# Substitutions in a minibinder against a PadR-family regulator

The surface covered by this binder lay mainly along one target helix, where a patch of leucine, proline, histidine and isoleucine was bordered by lysines and arginines. The target was a Bacteroidota protein containing a PadR transcription regulator N-terminal domain.

Target: MSEYSLGSLEETILVIVLMKEESYGVEIAKVYENHVKQSISLPAIHIVLKRLEKKGLVKSSFGEPTPERGGKRKKYYQGTPAGYRIAQELQQRRSEMWSLVPKTSLQYGLI

Starting minibinder, 73 residues: GSGRSRREEEEREVERFLQEFIREYRKEDDDDITLDEVIEIFLEVIEYEMDDFDDEIEDIAYKQARELLKKRS

Predicted starting complex, target first:
Amino acid sequence: MSEYSLGSLEETILVIVLMKEESYGVEIAKVYENHVKQSISLPAIHIVLKRLEKKGLVKSSFGEPTPERGGKRKKYYQGTPAGYRIAQELQQRRSEMWSLVPKTSLQYGLI
Amino acid sequence: GSGRSRREEEEREVERFLQEFIREYRKEDDDDITLDEVIEIFLEVIEYEMDDFDDEIEDIAYKQARELLKKRS
Repeated sequence: MSEYSLGSLEETILVIVLMKEESYGVEIAKVYENHVKQSISLPAIHIVLKRLEKKGLVKSSFGEPTPERGGKRKKYYQGTPAGYRIAQELQQRRSEMWSLVPKTSLQYGLI
Repeated sequence: GSGRSRREEEEREVERFLQEFIREYRKEDDDDITLDEVIEIFLEVIEYEMDDFDDEIEDIAYKQARELLKKRS
């Protein structure tokens, strides 16, 4: 296969991960719901994050243990340079295509 | 705790959470992720997403994960 592809959800989650130096899955879900205005389950978030990790677009690490979790660590995610580059390219492509859409049109009621 | 209905409620809660992962896994028909990987994610996530997570819930999660893997072909 010549090039990888991202589904719409994968691209969205990748962008959210890129917004901060590091994120936990619950934080990613909250940002998604705030910006997309749709709910998303934690299972869906984590499965997408795994797919992104396998593609080298994000990486995961274990955070510091806390007393509340009995010394257990929580996994967090960070974007990679490749993740940033791909997300940027996809956004640029989308912007170029949208720029070809007429700004005035009787068909779309944009006079 | 010690009550059978409480253990059964915990088992149902864990099973519902596991089935959400399986549902998401089955949405895509590709080789990007394996069932084994999905189950590993489930076991990691339940630890910090379930409010009353303890050794009993952990035991339930591992038992259900093992049973699911036995049934795959």

At the start, binder helix 1 lay against target P43, A44 and I47. The following loop reached target K50, R51 and K54, and helix 2 ran across target H46 toward K74 and K75. Every structure and binding outcome here came from computational prediction, with nothing measured.

## Candidate 1: F21L and E28R

With F21L in helix 1 and E28R in the following loop, computed binding went down. Leucine kept the phenylalanine's contacts with target P43 and I47. Binder E28 had only grazed target R51, whereas arginine pressed a like charge against it. Repulsion was a plausible cause, though the smaller side chain at 21 may also have mattered. The starting design remained the running best.

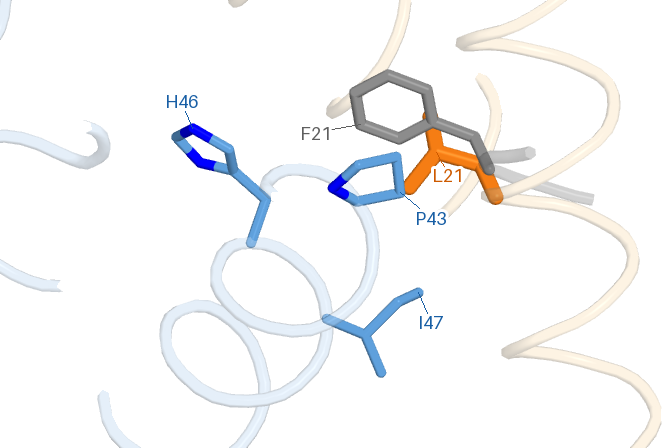
F21L beside target P43, H46 and I47, with the old side chain gray, the new one orange and target residues blue. Throughout, dashed lines are the polar contacts of just the one model drawn; the text goes by what most predictions agree on, which may be fewer bonds.

## Candidate 2: E47N

E47N in helix 2 was predicted to be neutral and was not kept. Glutamate and asparagine both just brushed target K72, so the charge probably contributed little in this design.

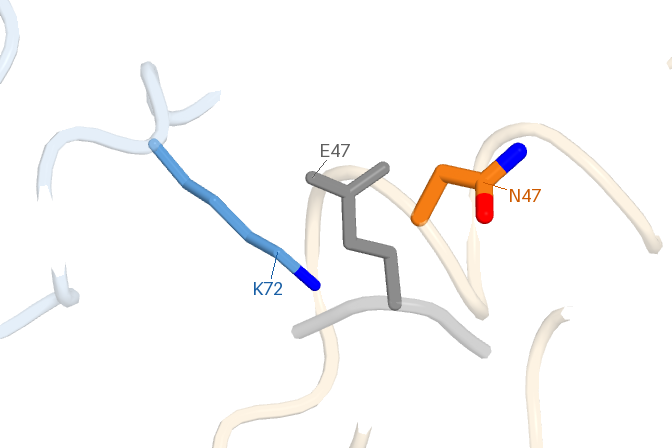
E47N beside target K72.

## Candidate 3: I41V and Y48D

Combining I41V and Y48D in helix 2 made the design more likely to bind, by the model. The smaller valine stayed against target H46 and K50 but let go of I47. Aspartate lay against target K74, as tyrosine had. A carboxylate may have suited that basic neighborhood better, although no salt bridge appeared at this stage and neither substitution was tested alone. Both entered the running best.

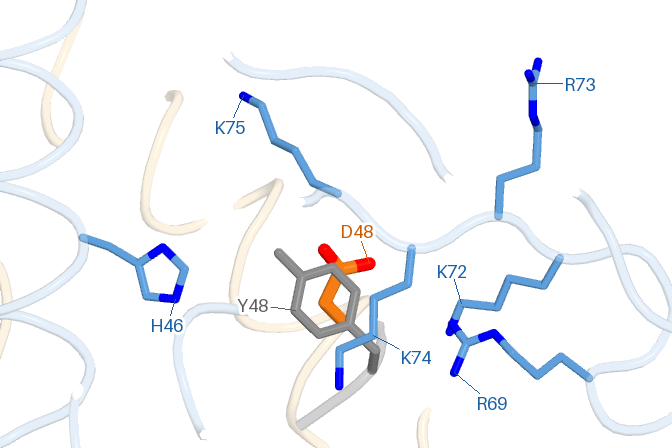
Y48D among target H46, R69, K72, R73, K74 and K75.

## Candidate 4: E49Y

E49Y in helix 2 sent computed binding sharply down and was discarded. Glutamate had rested on target L42, and tyrosine reached P43 as well. However, the binder shifted, and its D48 lost target K74. The bulky ring may have fitted only at the expense of the wider interface.

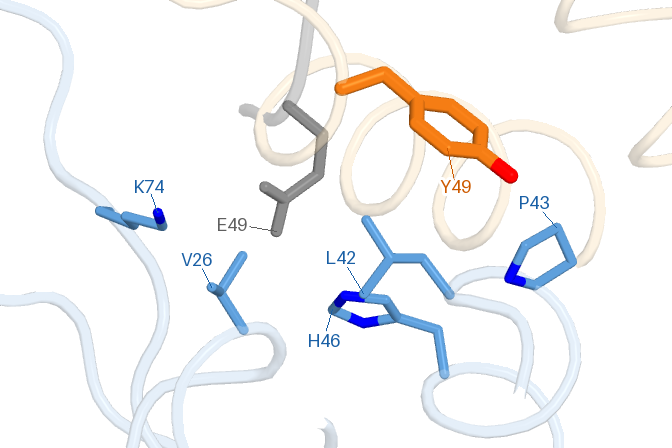
E49Y with target V26, L42, P43, H46 and K74.

## Candidate 5: E20L and I33E

The pairing of E20L in helix 1 with I33E in the loop was predicted to be deleterious, so neither was retained. Leucine lost the glutamate's contact with target P43. At binder position 33, packing against target K50 and R51 gave way to a salt bridge with R51, and the binder moved. Lysine and arginine have long hydrocarbon stems, and covering those may have been worth more here than pairing with a charged tip.

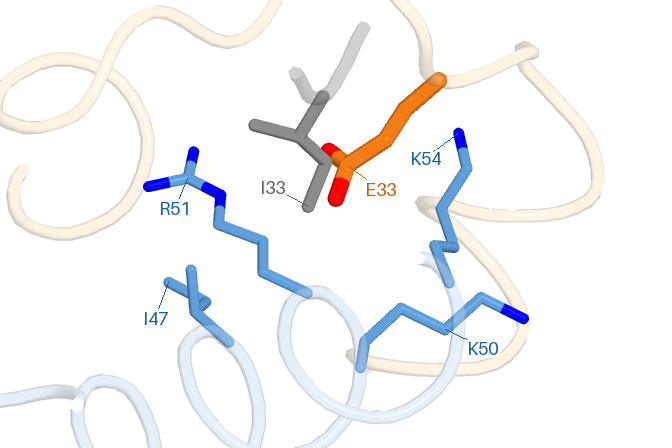
I33E near target I47, K50, R51 and K54.

## Candidate 6: F17M and I33D

F17M in helix 1, together with I33D, left the design less likely to bind, by the model. Methionine did not maintain the ring's contact with target P43. Aspartate traded the packing on target K50 and R51 for a salt bridge to K54, and the pose changed. This again suggested a nonpolar preference at binder position 33, but both acidic variants came with a helix 1 substitution that lost a contact. The running best stood.

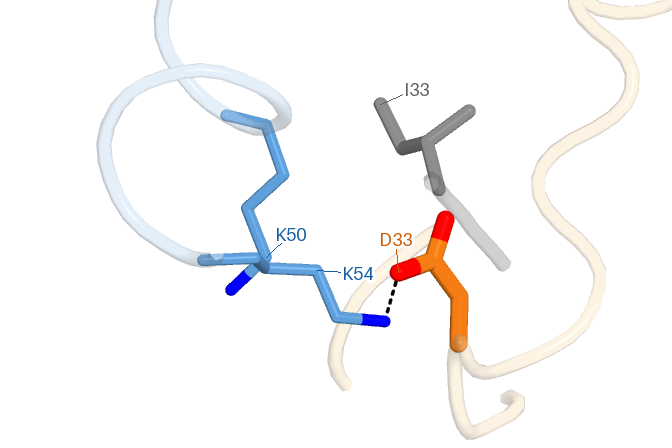
I33D with target K50 and K54, the old binder superimposed on the new pose.

## Candidate 7: E49A

After E49A, computed binding fell, and glutamate stayed. Alanine scarcely reached target L42, and the binder resettled, separating its F17 from target P43 and its E37 from target K54. Taken with the tyrosine result, this suggested that a long, flexible side chain helped seat this end of helix 2.

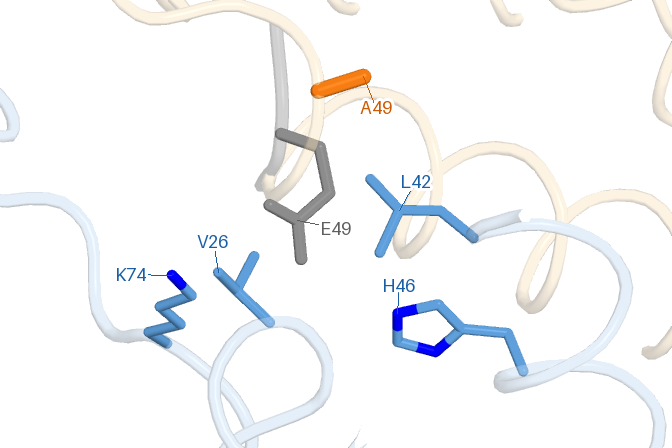
E49A near target V26, L42, H46 and K74.

## Candidate 8: V38M and E44D

V38M and E44D, both in helix 2, were together predicted to be beneficial. Methionine gave up valine's contact with target I47, which binder V41 regained. Aspartate preserved the salt bridge to target K75 and also nestled against H46 and K75. Binder E40 gained salt bridges to target K50 and K75. Helix 2 may have sat more favorably overall, despite binder D48 losing target K74. The pair was carried forward, with the credit unresolved.

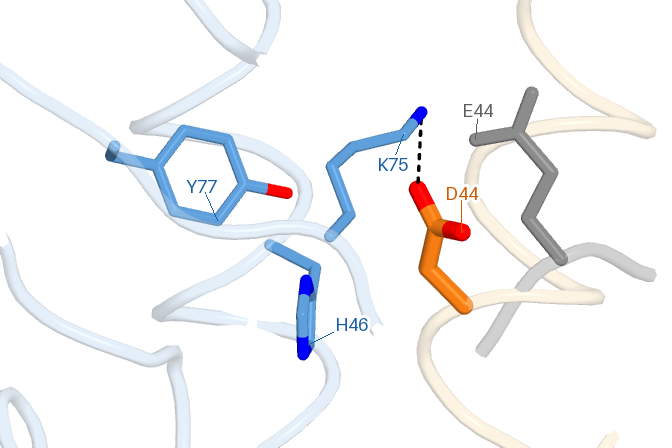
E44D with target H46, K75 and Y77.

## Candidate 9: D31G and D44E

Making D31G in the loop alongside the reversion D44E lowered computed binding. Glycine removed a salt bridge to target R51 and probably loosened the loop. Glutamate at 44 kept the contacts with target H46 and K75 and added a hydrogen bond to Y77. The contacts therefore pointed toward D31G as the cost, without ruling out the longer acid. Both were dropped.

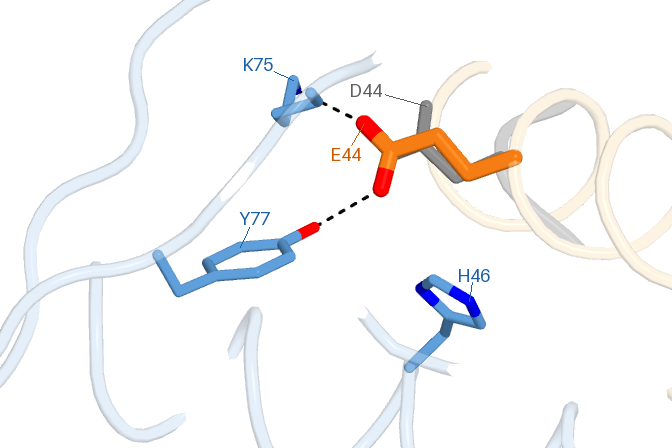
D44E with target H46, K75 and Y77.

## Candidate 10: V41Y and E49K

V41Y plus E49K in helix 2 was predicted to be strongly deleterious and was set aside. Valine had sat against target H46, I47 and K50, and glutamate against L42. The variant could not be placed reliably, leaving no new contacts to interpret. Tyrosine may have crowded the center of the interface, while lysine brought positive charge toward an already basic surface.

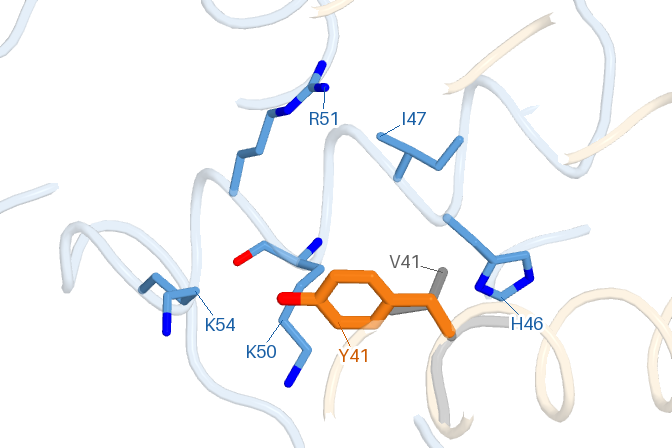
V41Y among target H46, I47, K50, R51 and K54, the variant superimposed on the earlier design's pose.

## Candidate 11: F21Y and E24K

With F21Y and E24K in helix 1, the design was far less likely to bind, by the model. Tyrosine kept target P43 but lost I47. Lysine touched target S41 and P43, where glutamate had covered P43, A44 and I47. A hydroxyl beside the nonpolar patch, the charge reversal, or both could have been responsible. Neither was adopted.

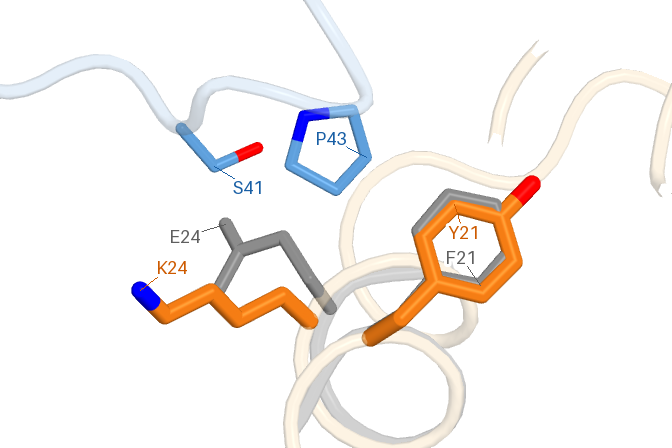
E24K and F21Y with target S41 and P43, the old binder superimposed on the new pose.

## Candidate 12: I33L

I33L in the loop raised computed binding and joined the running best. Its own contacts did not explain why, since isoleucine had packed against target K50 and leucine merely skimmed K50 and K54. Nearby, binder D30 and D32 formed salt bridges with target R51, replacing the one from binder D31. Moving the side chain's branch away from the backbone may have let the loop present its acids better.

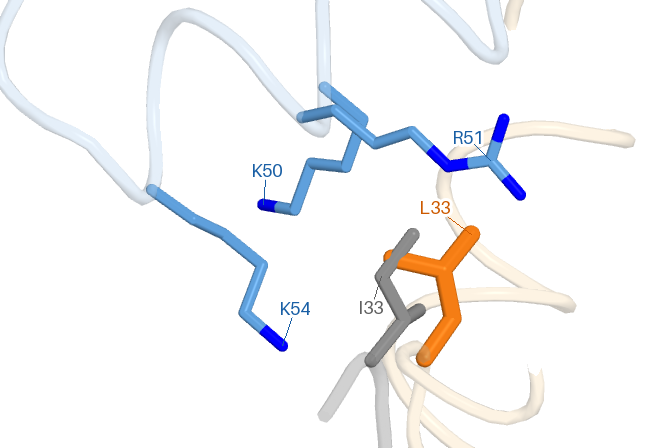
I33L beside target K50, R51 and K54.

## Candidate 13: E40T

E40T in helix 2 left computed binding essentially unchanged. Glutamate had bridged to target K50 and K75, while threonine hardly met K75. The glutamate had also been close to target E53, so relief of that repulsion may have offset the lost attraction. The running best kept E40.

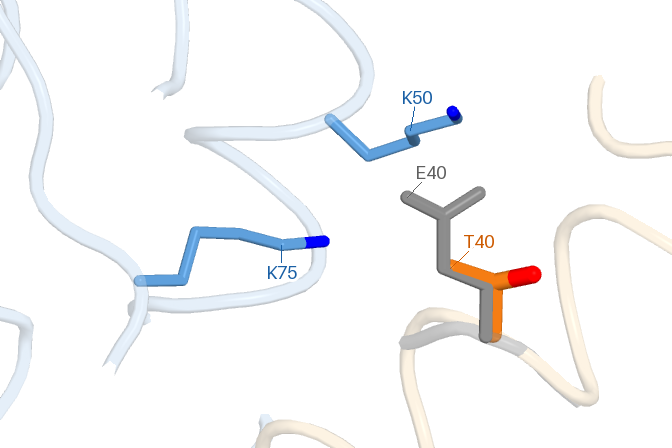
E40T with target K50 and K75.

## Candidate 14: D48A

On its own, D48A was predicted to be deleterious. By now, this helix 2 aspartate lay against target V26 and L42, hydrogen-bonded to H46 and formed a salt bridge with K74. Alanine made only glancing contact with target V26, L42 and H46. The result supported a role for the carboxylate, and D48 stayed.

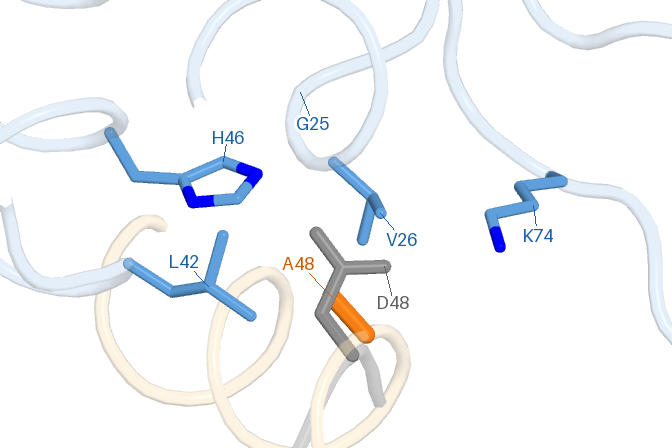
D48A among target G25, V26, L42, H46 and K74.

## Candidate 15: Y25H and V45I

When Y25H in helix 1 accompanied V45I in helix 2, computed binding dropped. The contacts offered no clear reason: histidine still met target I47, and isoleucine still met target P43 and H46. The smaller, more polar ring may have covered I47 less well, or the extra carbon at 45 may have fitted poorly. The running best was unchanged.

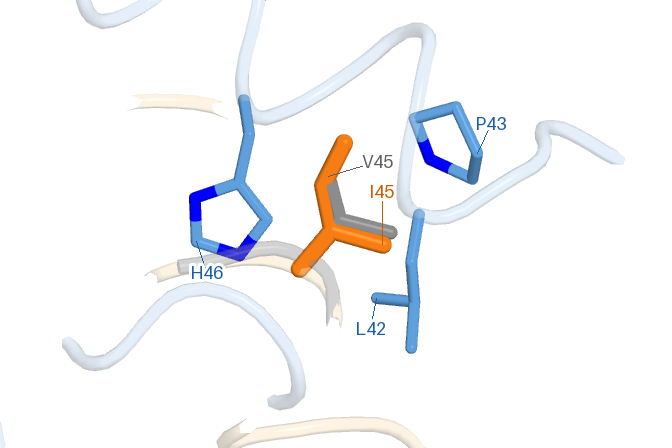
V45I near target L42, P43 and H46.

## Candidate 16: E47D and D54N

E47D in helix 2 and D54N in the next loop were jointly predicted to be neutral and were not carried forward. Aspartate at 47 kept the salt bridge to target R69 and added one to K74, but no longer packed against R69, perhaps an even trade. Binder position 54 remained at the fringe of target K72.

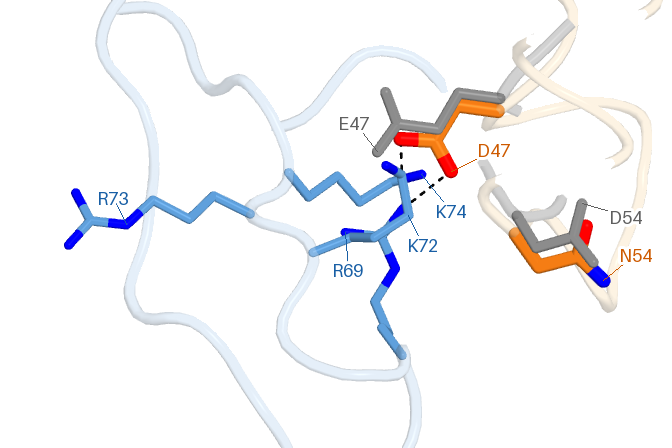
E47D and D54N with target R69, K72, R73 and K74.

## The final design

Candidate 12 was the best overall, carrying I33L, V38M, I41V, E44D and Y48D. By the model, it was far more likely to bind than the start, and its interface was predicted with confidence.

Final sequence: GSGRSRREEEEREVERFLQEFIREYRKEDDDDLTLDEMIEVFLDVIEDEMDDFDDEIEDIAYKQARELLKKRS

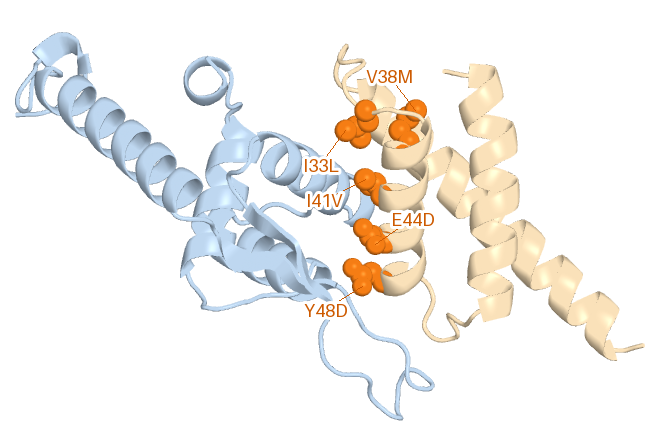
The whole final complex, with the target pale blue, the binder pale orange and side chains that differ from the start as orange spheres.

## What this target wanted from a binder

The predictions favored a nonpolar center, with binder F21 and Y25 over target I47, and compact V41 and V45 around target H46. Acids surrounded it. Binder D44 paired with target K75, while binder D48, supported by a single substitution, engaged target H46 and K74. Binder E24 lay across target P43, A44 and I47, and binder E49, against target L42, fared better than alanine or tyrosine.

In the first loop, the model preferred leucine to isoleucine at 33, with binder E28, D30 and D32 gathered around target R51. Binder E37 paired with target K54, and binder D55 and E58 with target K72, though these were never varied. Not every acid mattered equally, as removing the charge at binder position 40 or 47 was predicted to be neutral when tried.

The predictions argued against positive charge at binder positions 24, 28 and 49, acids at 33, larger side chains at 41 and 45, more polar rings at 21 and 25, and glycine at 31. Those warnings all came from paired substitutions, so they were less certain than the preferences for L33, D48 and E49.